# Interface mutations in a minibinder against an Hpt domain-containing protein

The target is an Hpt domain-containing protein from *Litorivivens* sp.

Target sequence: MIADDDYADLRIFFADEATECLNRCRAALTAFAAGEYTELTMGGVRRDFHNIKGTALSLPGLEVLGESAAQCERVAEALDRGQLAMNPGVLGLLNAGADYLAVQFQRVRASATPQAMPAVLWKKFEYCRDRILQLESAAPSSDPLSLDDELKSL

Starting binder: LEEVMRQLVELKKFAKEVDVPAELLESLVRIIEPSYREGLDLDVVFGWAFRVVEKVGREIERERRRQ

This is the structural model for those sequences.
């Protein structure tokens, strides 16, 4: 139930910008998984999720998309910092998160209410969050953490 | 914070310079004020707000040139 209020045009402006941003992110994530060159770095992907998070959380009706972008940002940041190994499973997870968001921004552009992230996908992001938090409270390690075996079993 | 007020002044100045509707600017300000109180990343929100004003300003200028 998106309200026809003072923010309707702003949501559409944001949805257009976010869609372009997410398309670039998905292309970059696909290139990372293939070992191919791309101009957009993981730091850039993290920054794009951060921007989507901040703006979505500020717009009435889009808070669920901001929360979802925060999960994606956390994983991208951990990859960018070398806390997580840049393996196909976690890159695929991020790509799925970006795809979910792009679909929801098309709904927003059509004045439809955004849907929550599918539970299976959300569970994988929550697992990543918990493992990243454990790394932050544990003794430092030089080896990036690989999550691909666990993500397969979820 | 004094930086938030400075950026609001700059946003309002830019919106006036490119002649965007006052209603759009009011809506942007209404987003920024609660974002400040809730501790959201204001650099992100202002960055987006300036891009909105710039885009709308370009659309207004384009329409004027067609007339």
């Amino acid at each position: 139930m998106i309200a026809d209020d003072d923010y309707a045009d702003l949501r559409i402006f944001f949805a257009d910008e976010a869609t372009e941003c997410l398309n670039r992110c998905r292309a970059a994530l696909t290139a990372f998984a293939a070992g191919e060159y791309t101009e957009l770095t993981m730091g850039g992907v993290r920054r794009d999720f951060h921007n989507i998070k901040g703006t979505a959380l500020s717009l009435p009706g889009l808070e669920v998309l901001g929360e979802s972008a925060a999960q994606c940002e956390r994983v991208a940041e951990a990859l960018d910092r070398g806390q997580l190994a840049m393996n196909p499973g976690v890159l695929g997870l991020l790509n799925a998160g970006a795809d979910y968001l792009a679909v929801q921004f098309q709904r927003v552009r059509a004045s439809a209410t955004p849907q929550a992230m599918p539970a299976v996908l959300w569970k994988k992001f929550e697992y990543c969050r918990d493992r990243i938090l454990q790394l932050e409270s544990a003794a430092p390690s030089s080896d990036p953490l690989s999550l691909d075996d666990e993500l397969k079993s979820l | 914070l004094e930086e938030v007020m400075r950026q609001l002044v700059e946003l309002k100045k830019f919106a006036k310079e490119v002649d965007v509707p006052a209603e759009l600017l009011e809506s942007l300000v209404r987003i920024i004020e609660p974002s400040y109180r809730e501790g959201l990343d204001l650099d992100v929100v202002f960055g987006w707000a300036f891009r909105v004003v710039e885009k709308v300003g370009r659309e207004i200028e384009r329409e004027r040139r067609r007339q």

All structures here are computed rather than measured, as is every judgment that a mutation strengthens, weakens or preserves binding.

## The target-facing side of binder helix 2

The L24F mutation, in helix 2 of the binder, gives weaker predicted binding than the starting design, which is the initial reference. Leucine rests against target L10, whereas phenylalanine lies against target D6. Binder S27 and I31 make new contacts with target D6 and L10, respectively, but binder R30 loses its salt bridge to D6 and I31 leaves target S58. The ring appears to trade a good hydrophobic pairing for a poorer one beside a charged residue.

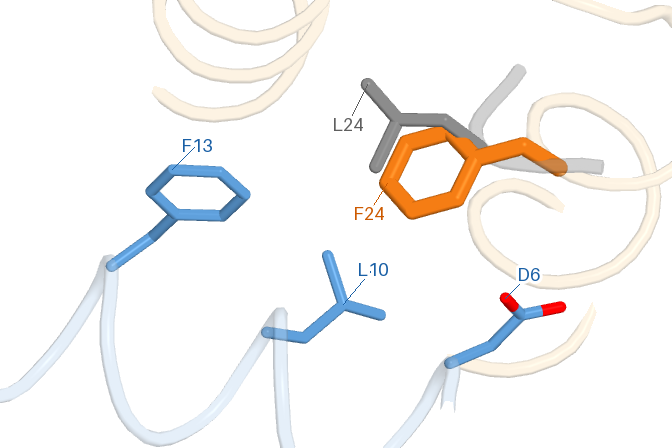
L24F near target D6, L10 and F13, with the old side chain in gray, the new one in orange and target residues in blue. The close-ups each come from a single predicted structure, whose polar contacts are dashed; some don't hold up in repeat predictions, and the text doesn't count them.

With L24M, predicted binding is much weaker than in the reference. The leucine contact with target L10 gives way to a complex that cannot be modelled reliably. Methionine is also hydrophobic, so this result and that of L24F suggest that leucine's particular branched shape matters.

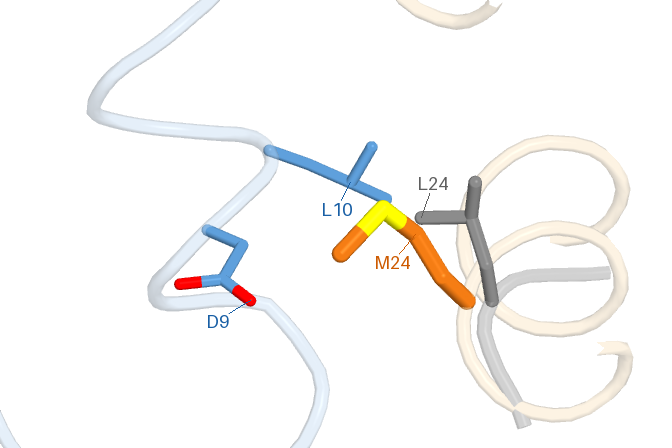
L24M beside target D9 and L10.

Mutating binder I31 to valine (I31V) strengthens predicted binding, and this mutant becomes the reference. Valine touches the same target residues as isoleucine: Y7, S58 and L59. Elsewhere, binder S27 replaces L24 against target L10, and binder D41 no longer presses against target H50. Removing a methyl group may let the helix settle more comfortably while keeping the patch covered, although the contacts do not establish this.

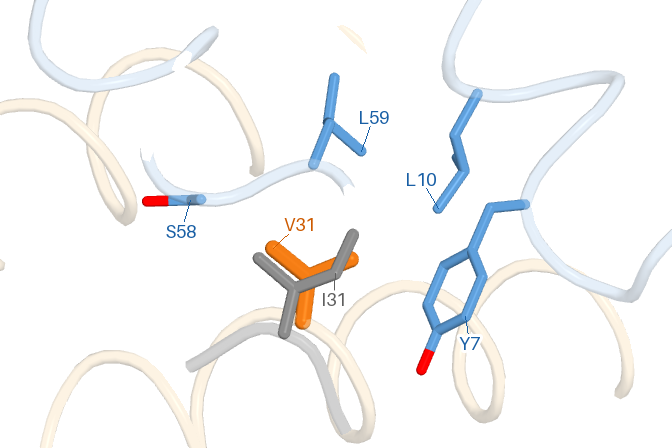
I31V among target Y7, L10, S58 and L59.

## Binder helix 3 and the adjoining face of helix 2

R51Y, in binder helix 3, sharply weakens predicted binding and is not retained. Arginine lies along target E17 and forms a salt bridge with it, while the mutant has no dependable modelled position on the target. Tyrosine is neutral and comparatively rigid, so the loss of a flexible, positively charged partner for the glutamate is the likely cause.

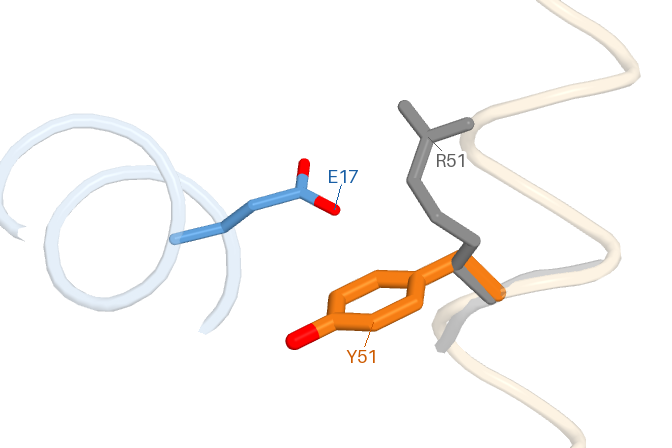
R51Y superimposed on the reference pose, beside target E17.

Further along helix 3, V56F is predicted to bind more weakly than the reference. Both valine and phenylalanine contact target F13. Bringing aromatic rings together can be favorable, but here the larger side chain finds no additional partner, and the contacts leave the decline unexplained.

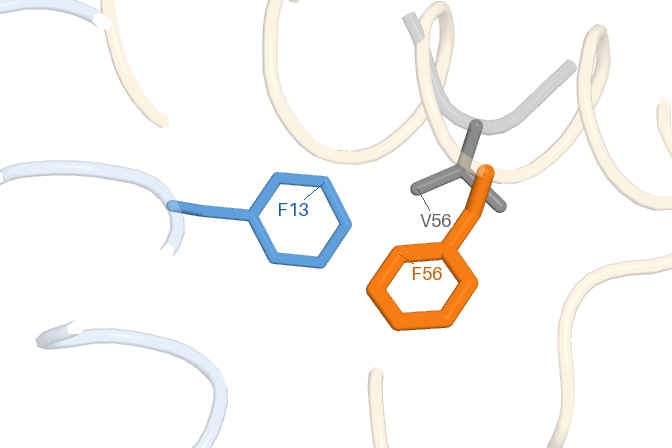
V56F next to target F13.

Predicted binding also falls with V44I, near the beginning of binder helix 3. Isoleucine preserves valine's contacts with target H50, N51 and G54, but the hydrogen bond from binder D41 to H50 disappears. Glycine has no side chain, so a binder residue can approach the target helix closely at G54. An extra methyl group may be enough to disturb that approach and the hydrogen bond beside it.

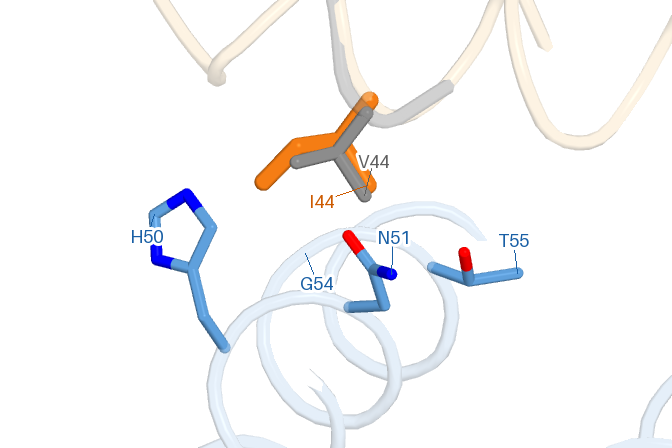
V44I facing target H50, N51, G54 and T55.

The L28E mutant, altered in binder helix 2, shows far weaker predicted binding. Leucine makes a hydrophobic contact with target L10, and with glutamate the model of the complex becomes unreliable. A carboxylate is costly to remove from water, and the target leucine offers neither a charge nor a side-chain hydrogen bond in compensation.

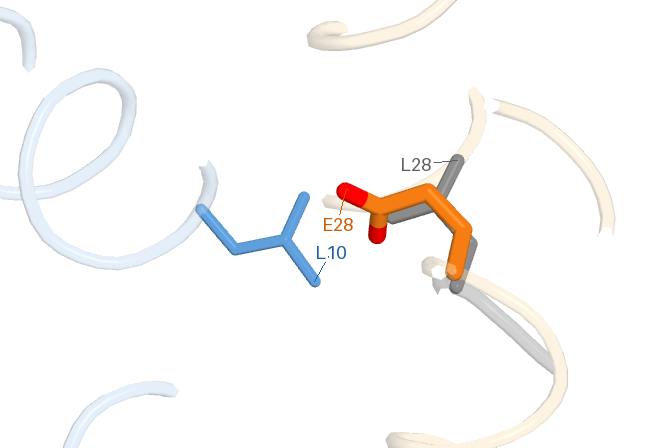
L28E overlaid on the reference pose, near target L10.

V44Y produces a large drop in predicted binding. Whereas valine sits against target H50, N51 and G54, tyrosine keeps only N51 and reaches toward target F14. Binder L40 moves from target L57 and S58 to G54, and the hydrogen bond between binder D41 and target H50 is lost. Binder L24 regains target L10 and binder R30 forms a hydrogen bond to target Y7, but these do not compensate. The ring seems too large for the site and probably forces the binder to shift.

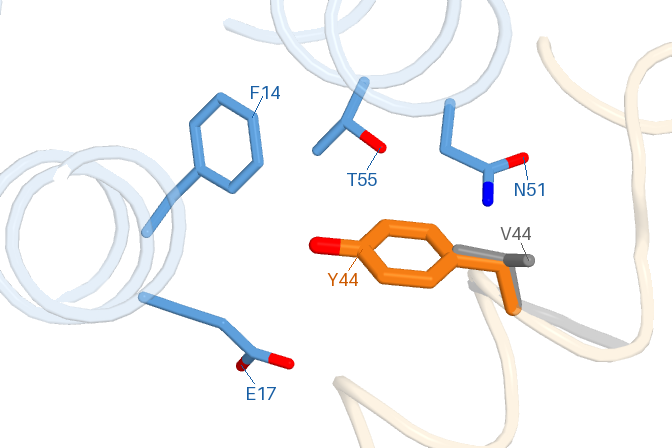
V44Y with the earlier binder superimposed on the new pose, showing target F14, E17, N51 and T55.

Shortening binder L28 to valine (L28V) leaves predicted binding much weaker than in the reference. The original contact is with target L10, and no trustworthy arrangement is obtained for the mutant. Since valine fails to substitute even though it is nonpolar, the position probably needs leucine's reach as well as its hydrophobicity. Valine's lower helix propensity may also contribute.

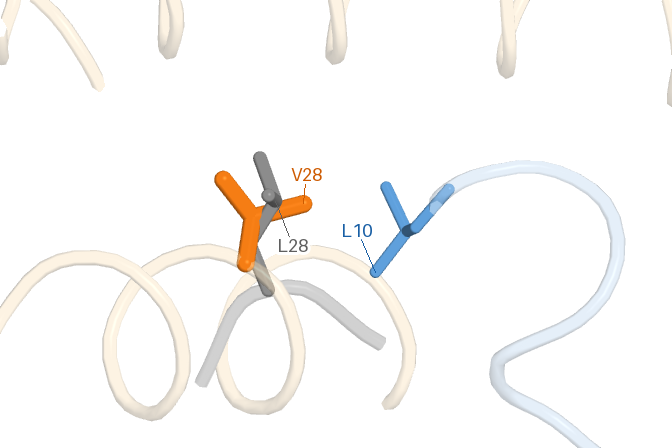
L28V opposite target L10.

In the V45P mutant, predicted binding is greatly reduced. Valine, in binder helix 3, only grazes target G54 and S58; proline makes no consistent contact, and binder L40 also loses S58. The effect is large for so light a contact, which points to the backbone. Proline lacks an amide hydrogen and restricts the chain, and so may distort the helix near the preceding loop.

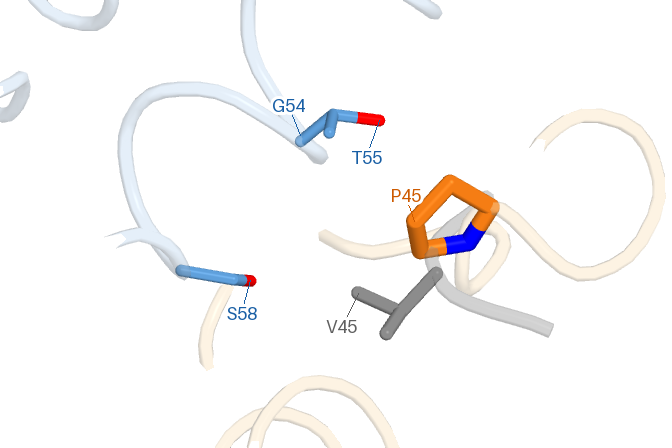
V45P near target G54, T55 and S58.

S35E, in binder helix 2, likewise makes predicted binding far weaker. Serine just brushes target S58, and the glutamate mutant cannot be placed on the target with any certainty. A plausible reading is that serine occupies a confined space with no room for a longer, charged side chain.

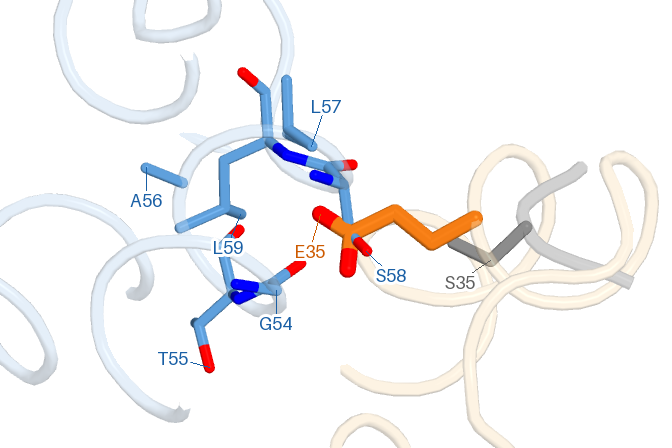
S35E superimposed on the reference pose, alongside target residues G54 to L59.

At binder position 44, V44L is computed to bind much more weakly than the reference. In place of valine's fit against target H50, N51 and G54, there is no well-defined complex. Isoleucine, tyrosine and leucine are all larger than valine and all fare worse, consistent with a tight site. Isoleucine may do the least harm because it shares valine's branching at the β-carbon.

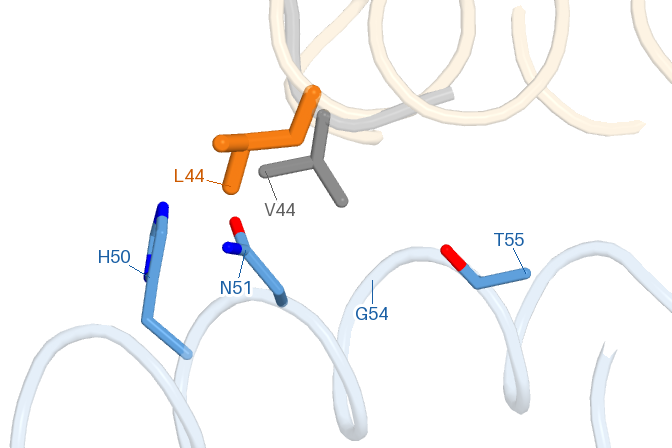
V44L overlaid on the reference pose, with target H50, N51, G54 and T55.

## The aromatic centre of the interface

W48Y, in binder helix 3, weakens predicted binding by a wide margin, and the I31V design remains the reference. Tryptophan fills a largely hydrophobic site formed by target L10, F14, T55 and L59, whereas the tyrosine mutant yields no reliable pose. Either the smaller ring fills the site poorly or its hydroxyl group is unwelcome there.

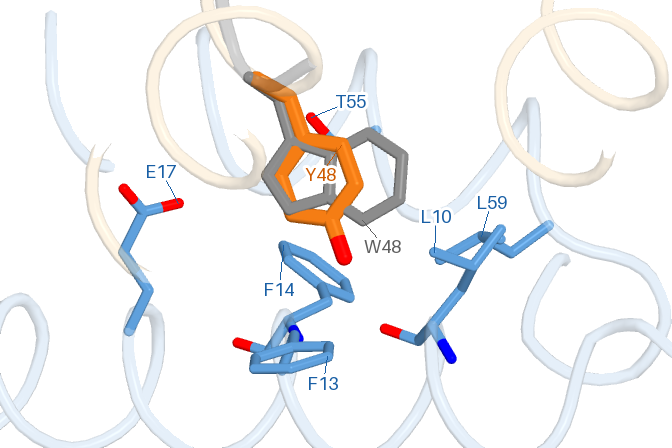
W48Y superimposed on the reference pose, among target L10, F13, F14, E17, T55 and L59.

With W48F, predicted binding is much stronger, and the mutation joins I31V in a new reference. Phenylalanine keeps target F14 and T55 but gives up tryptophan's contacts with L10 and L59. Binder V45 now rests against target S58, and binder V52 reaches target L10 as S27 leaves it. The smaller ring apparently lets the rest of helix 3 sit closer to the target. Because phenylalanine differs from tyrosine only by the hydroxyl, that group is the likely liability in W48Y, whether through crowding or through burial without a hydrogen-bonding partner.

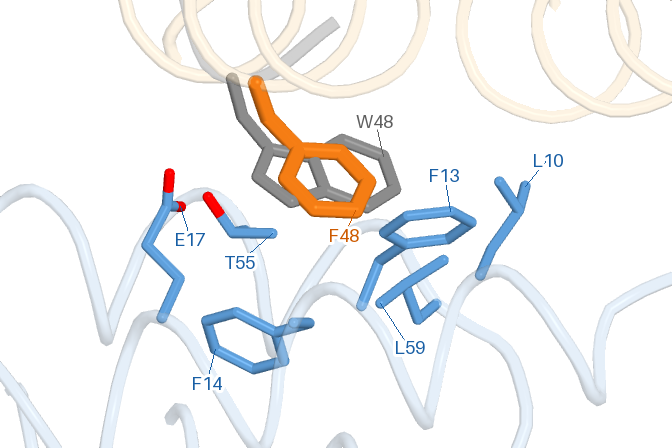
W48F among target L10, F13, F14, E17, T55 and L59.

## The binder loop and helices 1 and 2

L40Q, in the loop between binder helices 2 and 3, has weaker predicted binding than the new reference. Leucine covers target L57 and S58. Glutamine stays against L57 and forms a hydrogen bond to its backbone, but loses S58, and binder V56 also parts from target F13. The new hydrogen bond, which must compete with water, seems not to repay the lost nonpolar contact.

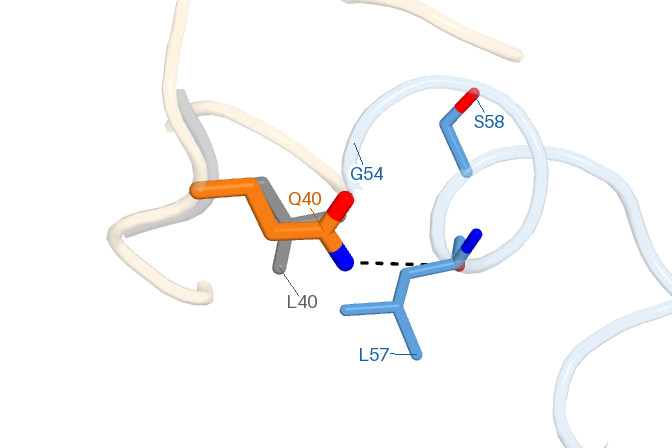
L40Q beside target G54, L57 and S58.

V9A leaves predicted binding essentially unchanged and is not carried forward. Neither valine nor alanine at this position in binder helix 1 makes a persistent contact with the target, consistent with a site outside the interface.

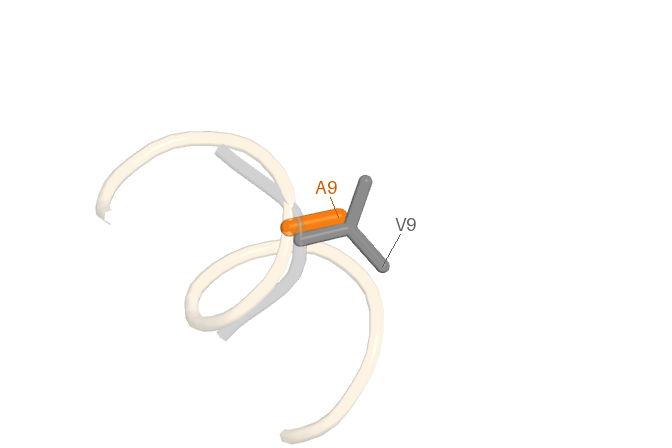
V9A, with no target residue near enough to be drawn.

For S27A, in binder helix 2, predicted binding is about the same, so the reference keeps its serine. The serine forms a hydrogen bond to the backbone of target D6, while alanine makes only glancing contact with target D6, Y7 and L10. Binder D41 moves against target H50, and binder V31 loses target L59. The hydrogen bond appears dispensable, perhaps because alanine's high helix propensity offsets its loss.

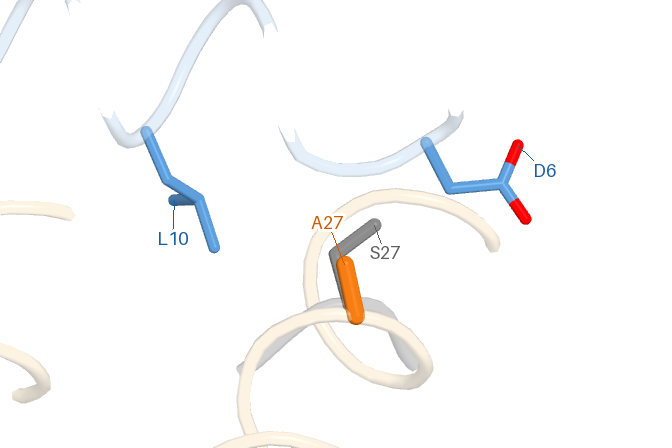
S27A near target D6 and L10.

The P34D mutation, also in binder helix 2, gives stronger predicted binding and is added to the reference. Proline has no sustained contact with the target, and aspartate only skims target Y7. So slight a contact hardly explains the gain. Restoring a backbone amide hydrogen may regularize the helix, but the benefit of removing proline cannot be separated from that of adding aspartate.

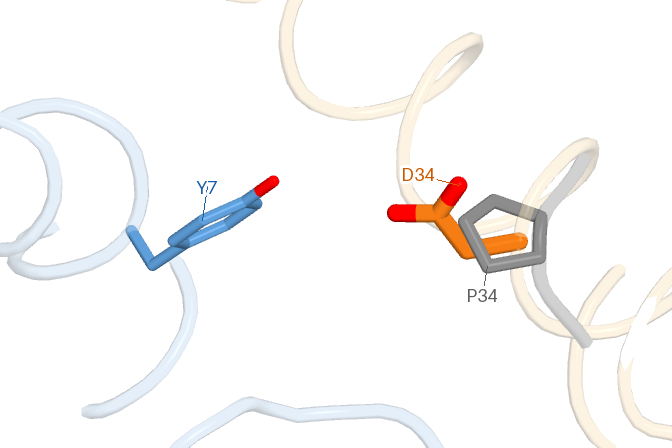
P34D beside target Y7.

V31S makes predicted binding far weaker than in the reference and is not kept. Binder V31 lies against target Y7, S58 and L59, but with serine the complex is no longer modelled convincingly. Valine outperforms both isoleucine and serine here, which suggests that the site prefers a compact side chain but still needs nonpolar surface.

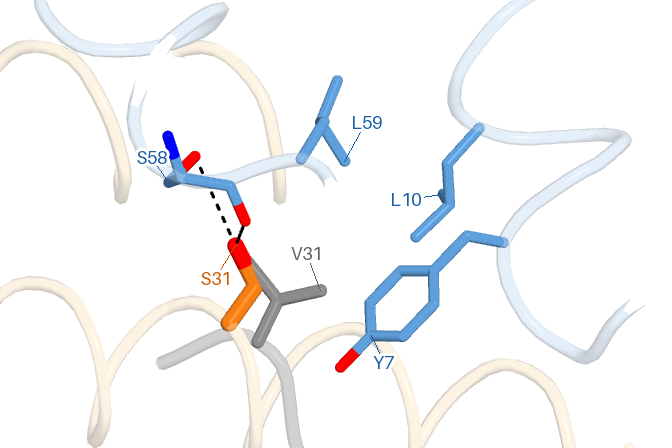
V31S among target Y7, L10, S58 and L59.

## What the target asks of a binder

The best design combines I31V, P34D and W48F. Its predicted binding is much stronger than that of the starting design, and its interface is modelled with confidence.

Final binder: LEEVMRQLVELKKFAKEVDVPAELLESLVRVIEDSYREGLDLDVVFGFAFRVVEKVGREIERERRRQ

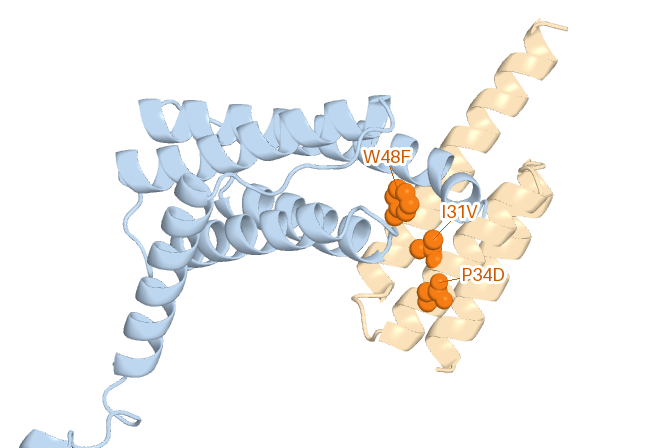
The final complex, with the target in pale blue, the binder in pale orange and the side chains that differ from the start as orange spheres.

The predictions favor a closely fitted hydrophobic centre. Phenylalanine is preferred at binder position 48, where in the final model it meets target F13, F14, T55 and L59. Leucines at binder positions 24 and 28 cover target L10, and valine at 31 fits against target Y7, S58 and L59. Valine is also favored at binder positions 44, against target N51 and G54, and 56, against target F13. In the binder loop, leucine at 40 suits target L57 and S58.

Among the polar contacts, the predictions support keeping binder R51 opposite target E17. Binder R30 pairs with target D6 and binder D41 with target H50; neither is mutated directly, but several mutants with weaker predicted binding lose one of these interactions. Binder position 27 accepts serine or alanine, position 34 does better with aspartate than proline, and position 35 does better with serine than glutamate.

The models disfavor extra bulk at binder positions 24, 31, 44 and 56, a shorter side chain at 28, proline at 45, and polar replacements at 28, 31 and 40. At 48 they disfavor even a single hydroxyl added to the phenyl ring. Overall, they favor compact nonpolar side chains matched to the available space, with charged partners for the target's acidic residues at the margins.